The binder covers a stretch of the bacterial large ribosomal subunit protein bL17 that is mostly helical and rich in positive charge. One patch lies near the start of the target chain, where a loop runs into a helix. The other, further along, is formed by two helices and the loop between them. The binder is an acidic, three-helix minibinder of 88 residues.

Target sequence: MKQAKLGRTAGHRRALFRSIITALILHERIHTTEAKAKQVRPLAEEIISLAKRGDLPARRLAAATVQDKEALKKLFETIGPKYRDRQGGYTRIVRLAPRRGDAAPVVILELV

Starting binder sequence: DGEFEEEVEDIQEDLKNGDFEDAREDLEVFIKLHKSEIRAYIFIYEELEDEEDKEEMREAIEEKIGDYENALEYFVEEYIIEKIKEEQ

The two are predicted to dock like this:
């Protein structure tokens, strides 16, 4: 049975998560919908946990999601070390007021 | 962790149902994802200094390329088969 319905297929969902997580790594603060942020956050937390390890198996696993060269370097060389002494909770969702009443809720997904 | 197989199954379902436009779209996403993943693996390989790690990574790259090529060959064959059925 398929997981959450953010994308039509597994491939489309994976492409969406890849895009969001790559942007999060590069910019550390991004705007997205609340639904996307909630769905992607567990994976983002897992990716940062992999970055803290830094060994080859962790790099291989992270590359399934973070495929941009610059993002992958930043993940392991900067972000991982930054959170070495932190035990989870690497990301935060900040809710914003809707610009229009008919729009999906927009949030900020950011690194803590 | 099963995502590759699930992606292949989604495309197989599209083809079996005659949903060729959906199959094409799903295939385009599949190609983009896996080419990018292979490139990321190559980047990791290029940054490694330990020869044992490099050998392990080379084997991983070869496996991913093989799986990708086998899936593409399968999709082409299935597309041809289903198109022939549609013309009858």
């Amino acid at each position: 049975m398929k997981q959450a319905k953010l994308g039509r297929t597994a491939g489309h969902r994976r492409a969406l998560f890849r895009s969001i997580i790559t942007a999060l790594i590069l910019h550390e603060r991004i705007h997205t919908t609340e639904a996307k942020a909630k769905q992607v956050r567990p994976l983002a937390e897992e990716i940062i946990s992999l970055a803290k390890r830094g060994d080859l198996p962790a790099r291989r696993l992270a590359a399934a999601t973070v495929q941009d060269k610059e993002a992958l370097k930043k993940l392991f060389e900067t972000i991982g070390p930054k959170y070495r002494d932190r035990q989870g909770g690497y990301t935060r969702i900040v809710r914003l007021a809707p610009r229009r009443g008919d729009a999906a809720p927009v949030v900020i997904l950011e690194l803590v | 962790d099963g995502e590759f197989e699930e992606e292949v199954e989604d495309i197989q379902e599209d083809l079996k149902n005659g949903d060729f436009e959906d199959a094409r779209e799903d295939l385009e996403v599949f190609i983009k994802l896996h080419k990018s993943e292979i490139r990321a693996y190559i980047f990791i390989y290029e940054e490694l200094e330990d020869e044992e790690d490099k050998e392990e990574m080379r084997e991983a790259i070869e496996e991913k390329i093989g799986d990708y090529e086998n899936a593409l060959e399968y999709f082409v064959e299935e597309y041809i088969i289903e198109k022939i059925k549609e013309e009858q």

All structures and outcomes here are computed predictions, and none is measured at the bench. Each variant is built on the best design so far and compared with it, and its replacements are carried forward only if it comes out ahead.

The first variant makes the replacement M57→I in binder helix 3, where the methionine rests against the target's R60. The predicted interaction loses strength against the starting design. Isoleucine still touches R60, and binder Y41 gains a hydrogen bond to that residue's backbone, so the contacts do not explain the loss. A flexible methionine may fit here more easily than a branched side chain.

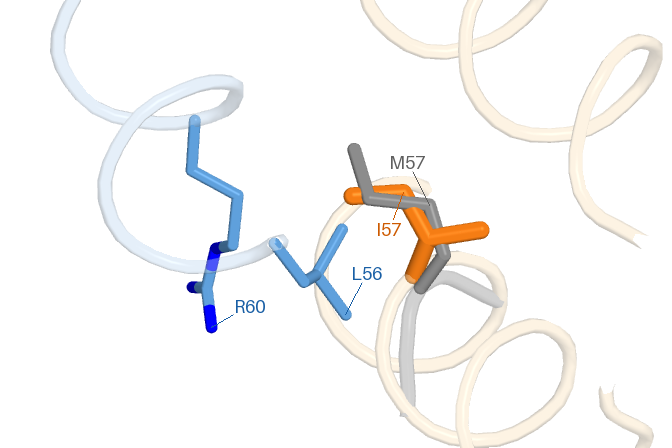
M57→I beside target L56 and R60, with the old side chain gray, the new one orange and the target's residues blue. Dashes in these pictures mark polar contacts in a single prediction; only those that persist from model to model count as bonds in the text.

Next come D26→Y and E56→D. Binder D26, in helix 2, forms a salt bridge with target R8, while binder E56, in helix 3, lies against target L56 and pairs with target R60. Grafting both onto the starting design is predicted to loosen its grip greatly. Tyrosine packs on target G11 and hydrogen-bonds to its backbone, and the shorter aspartate only grazes L56. Both salt bridges disappear, a plausible cost, though the two replacements cannot be judged separately.

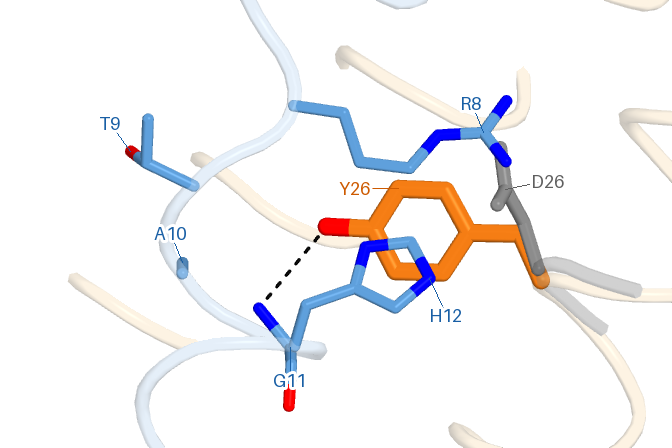
D26→Y with target residues R8 through H12.

E3→F and E7→H alter binder helix 1, where both glutamates pair with target R14 and E7 also contacts target A10 and G11. Versus the starting design, this variant is probably the weaker binder. Phenylalanine lies against R14, and histidine hardly reaches G11. Packing on the arginine apparently does not make up for the lost charge pairs and the reduced contact at position 7.

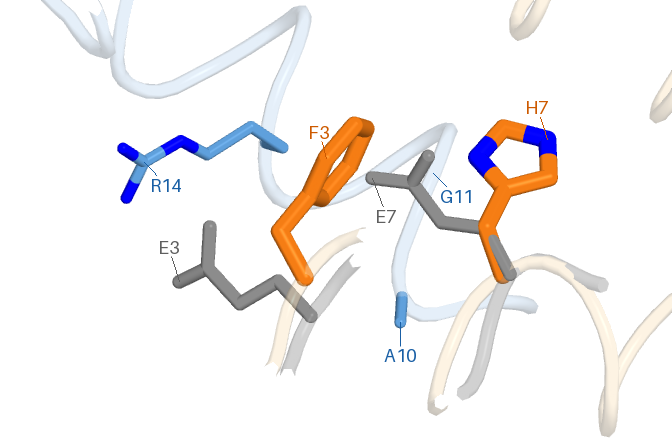
E3→F and E7→H near target A10, G11 and R14.

K32→R and I44→L are conservative replacements in binder helix 2. K32 skims target R18, and I44 packs against target R59 and L72. The modelled interaction loses strength. The new arginine just brushes target A15, while leucine keeps R59 but trades L72 for R60. Leaving that hydrophobic partner may matter, although either replacement could be responsible.

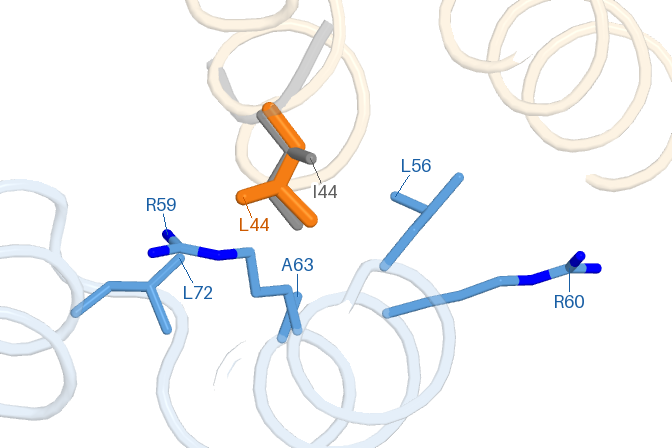
I44→L among target L56, R59, R60, A63 and L72.

The next variant combines L33→A and F43→W, both in helix 2. L33 lies across target G11, R14, A15 and R18, and F43 contacts target K69, L72 and K73. The pair is predicted to improve the grip, making this the best design so far. Residue 33 now makes a backbone hydrogen bond to target Q67, and tryptophan spreads over Q67, D68 and K69. Binder E6 gains a salt bridge to R14, and binder A40 shifts from Q67 to A63. The helix seems to reseat with less bulk at one position and a broader ring at the other, but neither can take the credit alone.

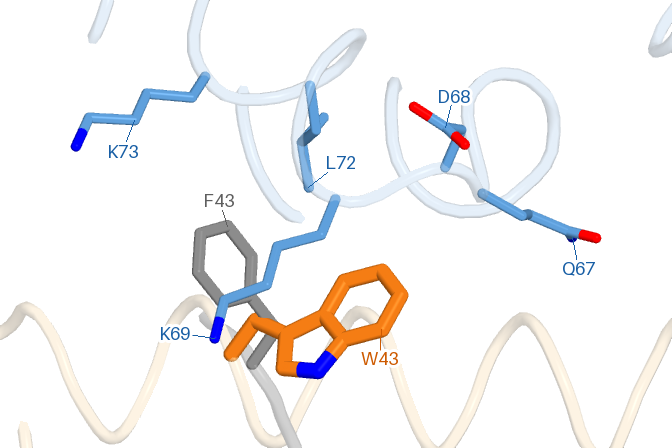
F43→W with target Q67, D68, K69, L72 and K73.

D26→P replaces an aspartate that, in this new pose, only skirts target T9 and H12. Versus the best design so far, the variant is probably the weaker binder. Proline touches target R8 and binder E25 picks up H12, but binder V29 loses H12 and the bridge from E6 to R14 breaks. Proline lacks a backbone amide hydrogen and may disturb helix 2, besides removing a negative charge near a basic surface.

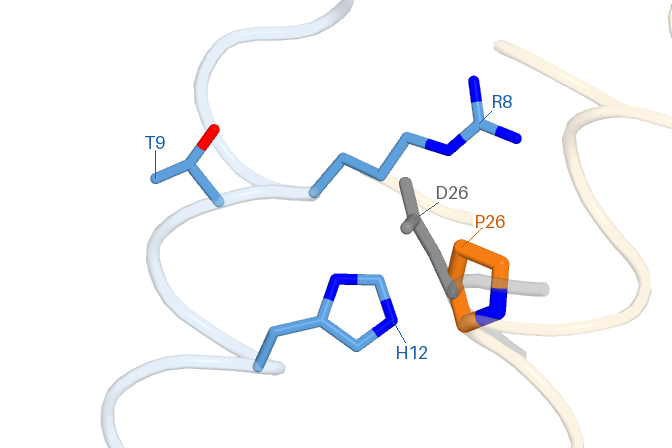
D26→P near target R8, T9 and H12.

V29→A trims a helix 2 side chain that sits on target G11 and H12. The predicted interaction loses strength. Alanine makes no consistent contact, and binder E3 and E7 both lose their salt bridges to target R14. Valine probably fills the space over the glycine, which has no side chain, and helps hold this end of the binder in place.

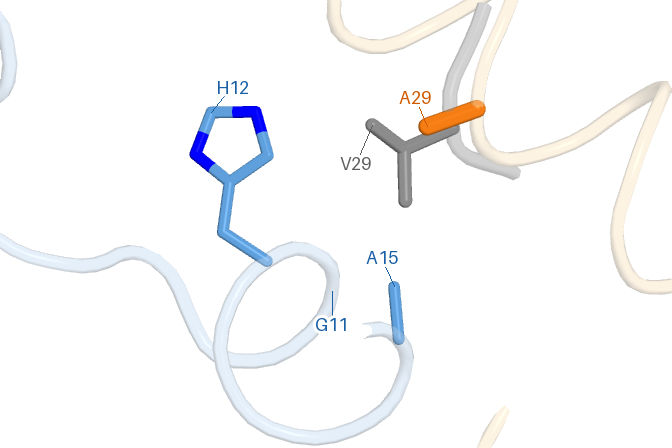
V29→A beside target G11, H12 and A15.

E37→R reverses a charge in the middle of helix 2, where the glutamate rests on target A64. Grafting it onto the best design so far sharply loosens the predicted grip. The variant has no reliable docked arrangement, so its contacts cannot be read. A long, positive side chain is probably unwelcome in a region flanked by the target's own arginines.

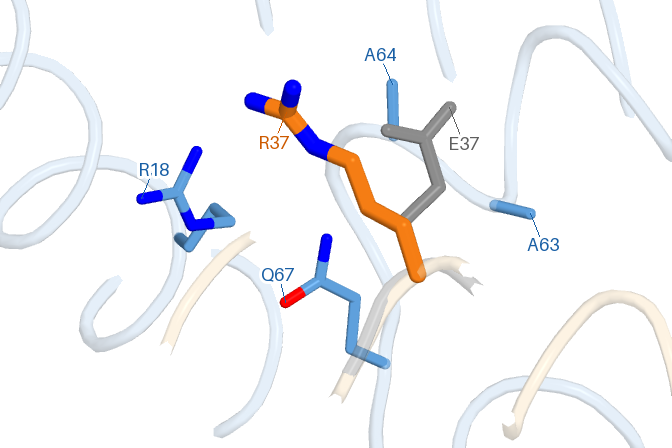
E37→R laid onto the earlier design's pose, with target R18, A63, A64 and Q67.

E6→L and Y41→E come together. Binder E6 touches target A10 and pairs with R14, while Y41, in helix 2, covers target R60 and A63. The variant is probably a much weaker binder. Leucine keeps A10, but neither it nor binder E7 now pairs with R14. The new glutamate bridges to R60 without the ring's packing, and binder W43 loses Q67. One new charge pair seems too little to offset losses on both patches.

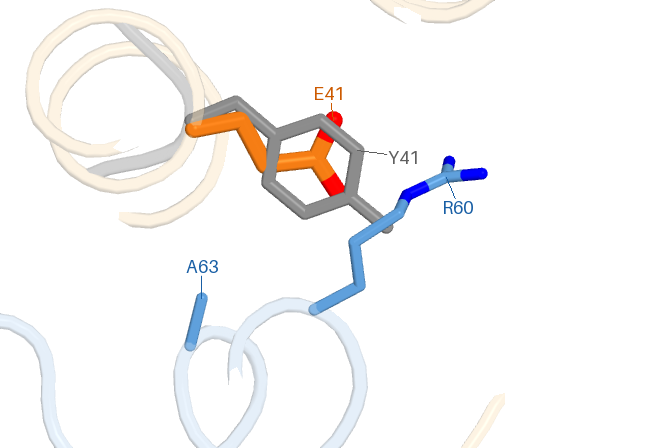
Y41→E with target R60 and A63.

Y41→H and E56→T change the binder tyrosine lying on target R60 and A63 and the glutamate that contacts target L56 and pairs with R60. The computed interaction keeps about the strength of the best design so far, and neither replacement is retained. Histidine only grazes R60 and A63, as threonine does L56. The thinner contacts do not explain the tie, but they suggest that neither the tyrosine nor this salt bridge is essential.

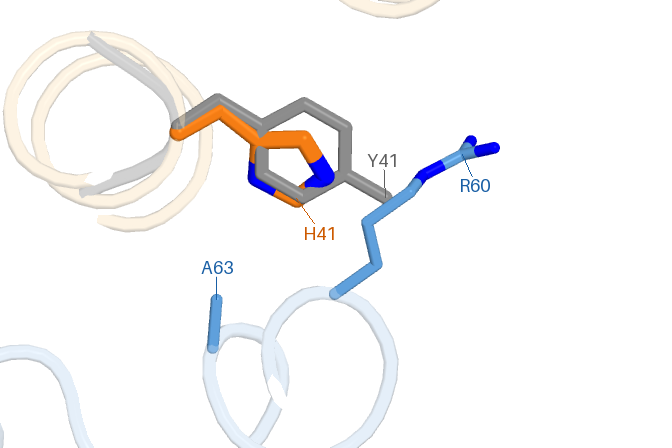
Y41→H with target R60 and A63.

A60→Y enlarges a binder helix 3 alanine that just reaches the target's R60. The replacement is predicted to loosen the grip greatly. Tyrosine does pack on the arginine, but binder A33 and W43 lose their contacts with target Q67, and binder A40 leaves A63. The ring may act as a wedge, lifting helix 2 from its seat.

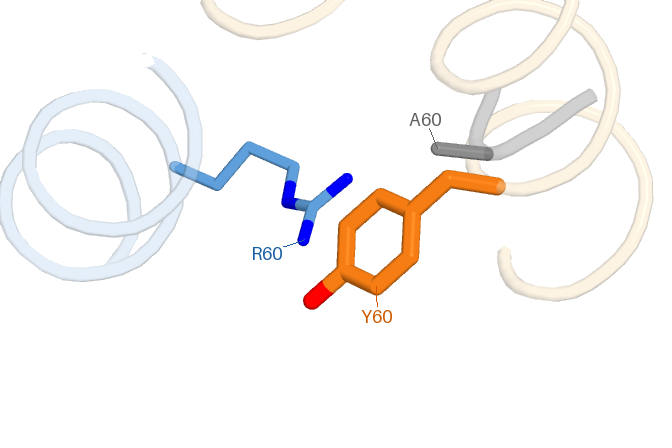
Binder A60→Y beside the target's R60.

I44→K and A60→I change the binder isoleucine that rests on target R59 and the same small residue at the edge of target R60. This variant is probably a far weaker binder than the best design so far. No dependable pose emerges. Lysine would bring positive charge up to the arginines, and isoleucine might crowd position 60 as tyrosine seems to, but their effects cannot be separated.

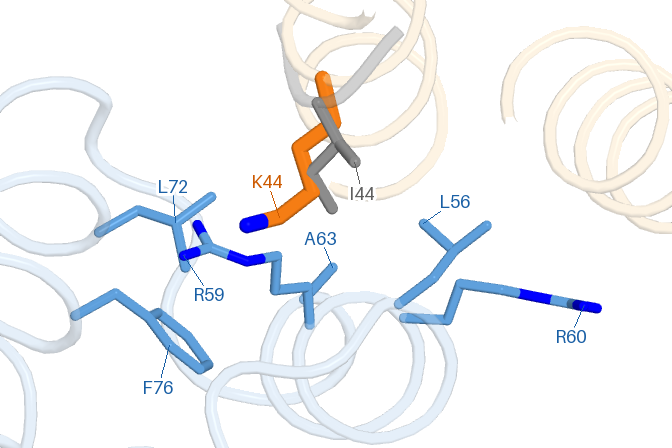
I44→K laid onto the earlier design's pose, with nearby target residues including R59, R60 and L72.

S36→G removes a helix 2 side chain that presses against target Q67. The predicted interaction gains strength, and this becomes the best design so far. Glycine scarcely touches Q67, while neighboring binder E37 adds a contact with target A63. Although glycine usually destabilizes a helix, the extra room here may let the helix settle closer to the target.

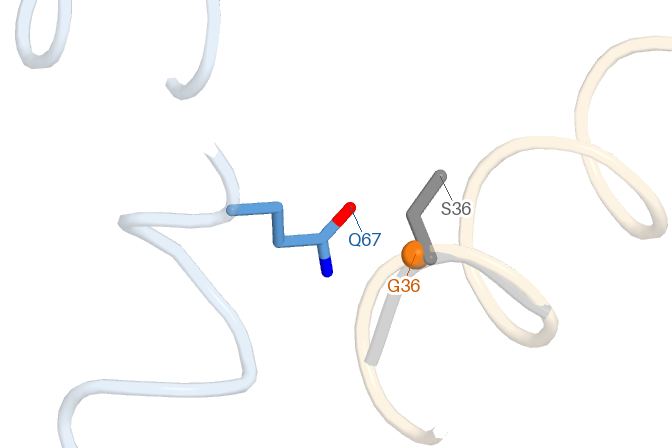
S36→G beside target Q67.

E6→V and D26→N remove two binder acids. E6 contacts target A10 and pairs with R14, and D26 is once more paired with target R8. Grafting them onto the best design so far loosens the modelled grip. Valine hardly reaches A10, and asparagine hydrogen-bonds to target H12. That neutral bond is probably a poor exchange for two salt bridges, though each replacement's share is unknown.

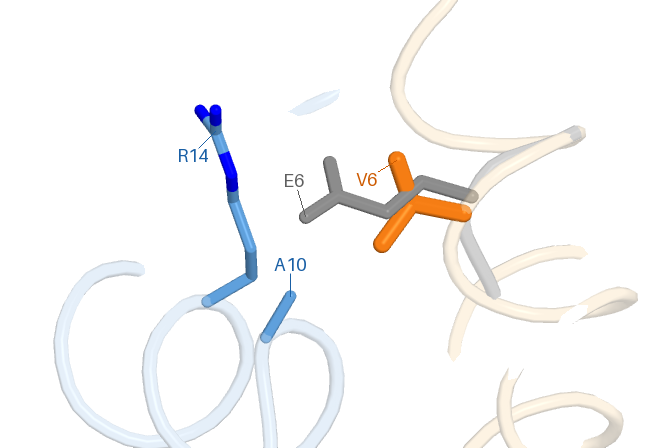
E6→V with target A10 and R14.

The next pair is D14→G and E47→W. Binder D14, in helix 1, brushes target R8, while E47, in helix 2, pairs with target K73 but also sits near the like-charged E77. The variant is probably about as good a binder as the best design so far, and is not carried forward. Glycine makes no lasting contact, tryptophan lies on target K69, L72 and K73, and binder I44 regains L72. New packing and relief from repulsion may roughly balance the lost salt bridge.

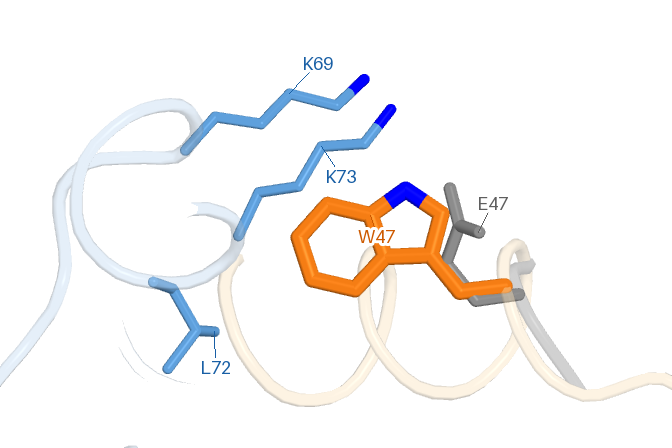
E47→W with target K69, L72 and K73.

E7→W and D14→W put two large rings on binder helix 1. E7 touches target G11 and pairs with R14, whereas D14 makes only glancing contact with R8. The predicted interaction loses strength. W7 finds no steady partner, and W14 rests on target T9. As in the earlier variant containing H7, giving up this glutamate is a plausible cause, but neither variant tests it alone.

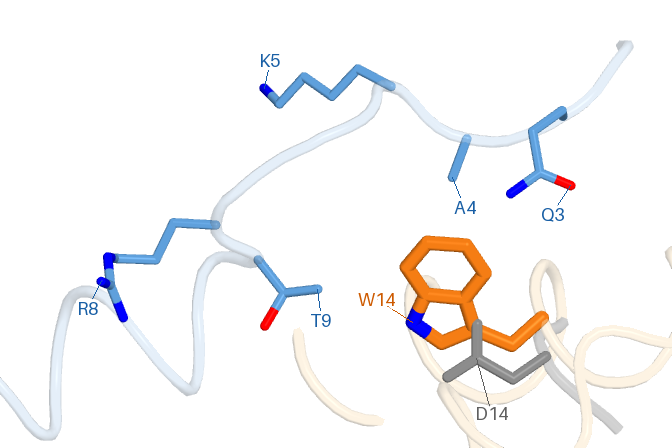
D14→W near the start of the target chain, including K5, R8 and T9.

F75→I changes a binder helix 3 residue with no stable target contact. It leaves the predicted grip about unchanged and is not kept. Isoleucine also stays clear of the target. Elsewhere, binder E25 gains a hydrogen bond to H12, while E3 and E7 lose their bridges to R14. Individual salt bridges on this patch can apparently come and go with little net effect.

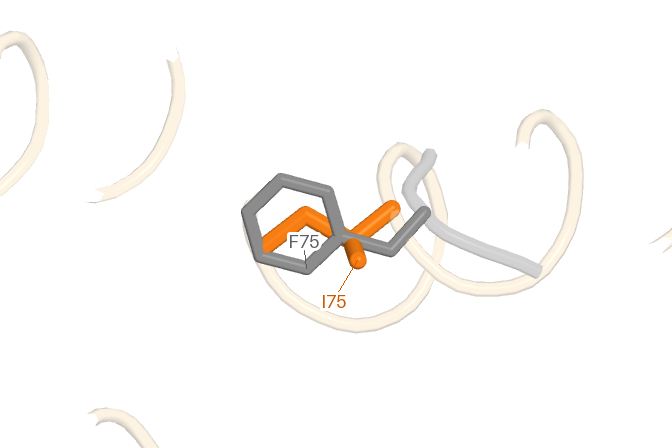
F75→I, with no target residue close enough to be drawn.

E25→A removes a helix 2 glutamate that pairs with target R8. The variant is probably an equally good binder, so the best design so far stands. Alanine grazes target H12, binder D22 gains a backbone hydrogen bond to R8, and binder D26 gains a hydrogen bond to H12. These neighbors may compensate for the missing charge pair.

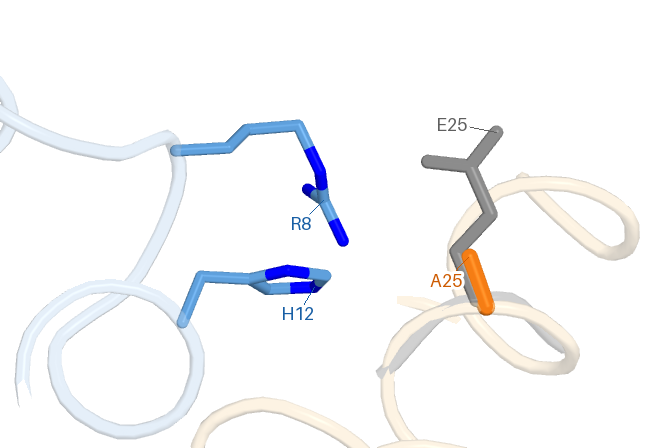
E25→A with target R8 and H12.

A33→I adds bulk to the helix 2 residue whose backbone hydrogen-bonds to target Q67. The modelled interaction loses strength. Isoleucine keeps that bond and packs on target G11, R14, A15 and R18, much as the original leucine did. Binder E37 gains a bridge to R14 but loses A63, and binder E6 loses its bridge to R14. Despite the added contacts, the larger side chain may prop helix 2 away from its preferred position.

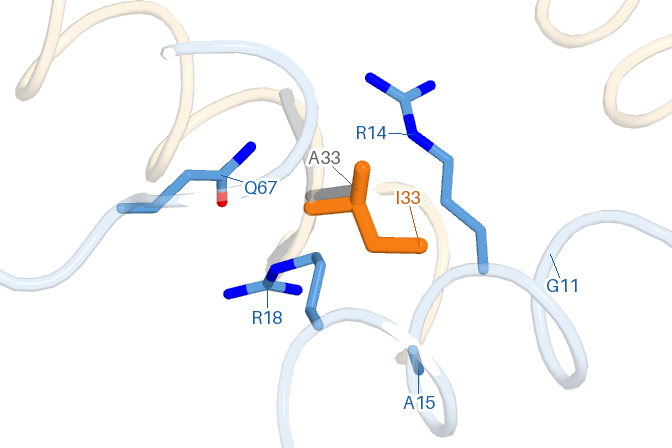
A33→I among target G11, R14, A15, R18 and Q67.

The best design overall carries L33→A, S36→G and F43→W. It is predicted to bind far better than the starting design, with a confidently modelled interface.

Final binder sequence: DGEFEEEVEDIQEDLKNGDFEDAREDLEVFIKAHKGEIRAYIWIYEELEDEEDKEEMREAIEEKIGDYENALEYFVEEYIIEKIKEEQ

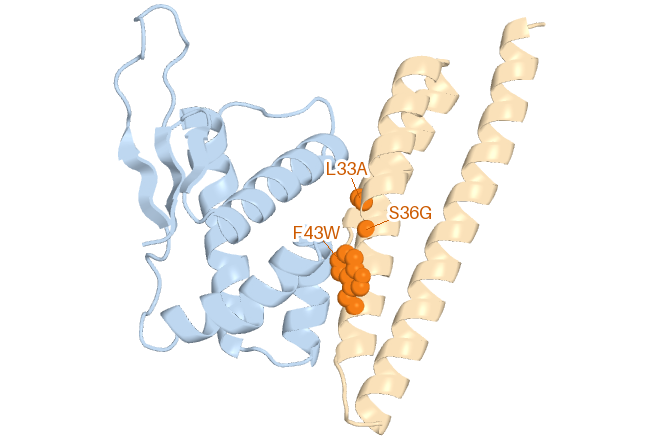
The final complex, with the target pale blue, the binder pale orange and the side chains that differ from the start as orange spheres.

The predictions favor a binder whose helix 2 lies close to the target and spans both patches. That means small residues near target Q67, with alanine at binder position 33 and glycine at 36, and valine at 29 to cover target G11 and H12. Tryptophan at 43 lies across the target's Q67 to K69, although its benefit is seen only together with A33. Binder I44 and M57 supply nonpolar packing against the target's R59, L56 and R60, and a ring at 41 suits the surface beside them.

The predictions also favor acids facing the target's arginines, with binder E3, E6 and E7 around R14 and D26 near R8, though not every salt bridge is needed. Binder positions 14, 25, 47, 56 and 75 tolerate at least one substitute, in some cases tested only in pairs. The changes to avoid are arginine at 37, proline at 26, bulk at 33 or 60, and probably positive charge at 44. On this surface, extra contacts at one residue appear to be worth little if they disturb the seating of the whole helix.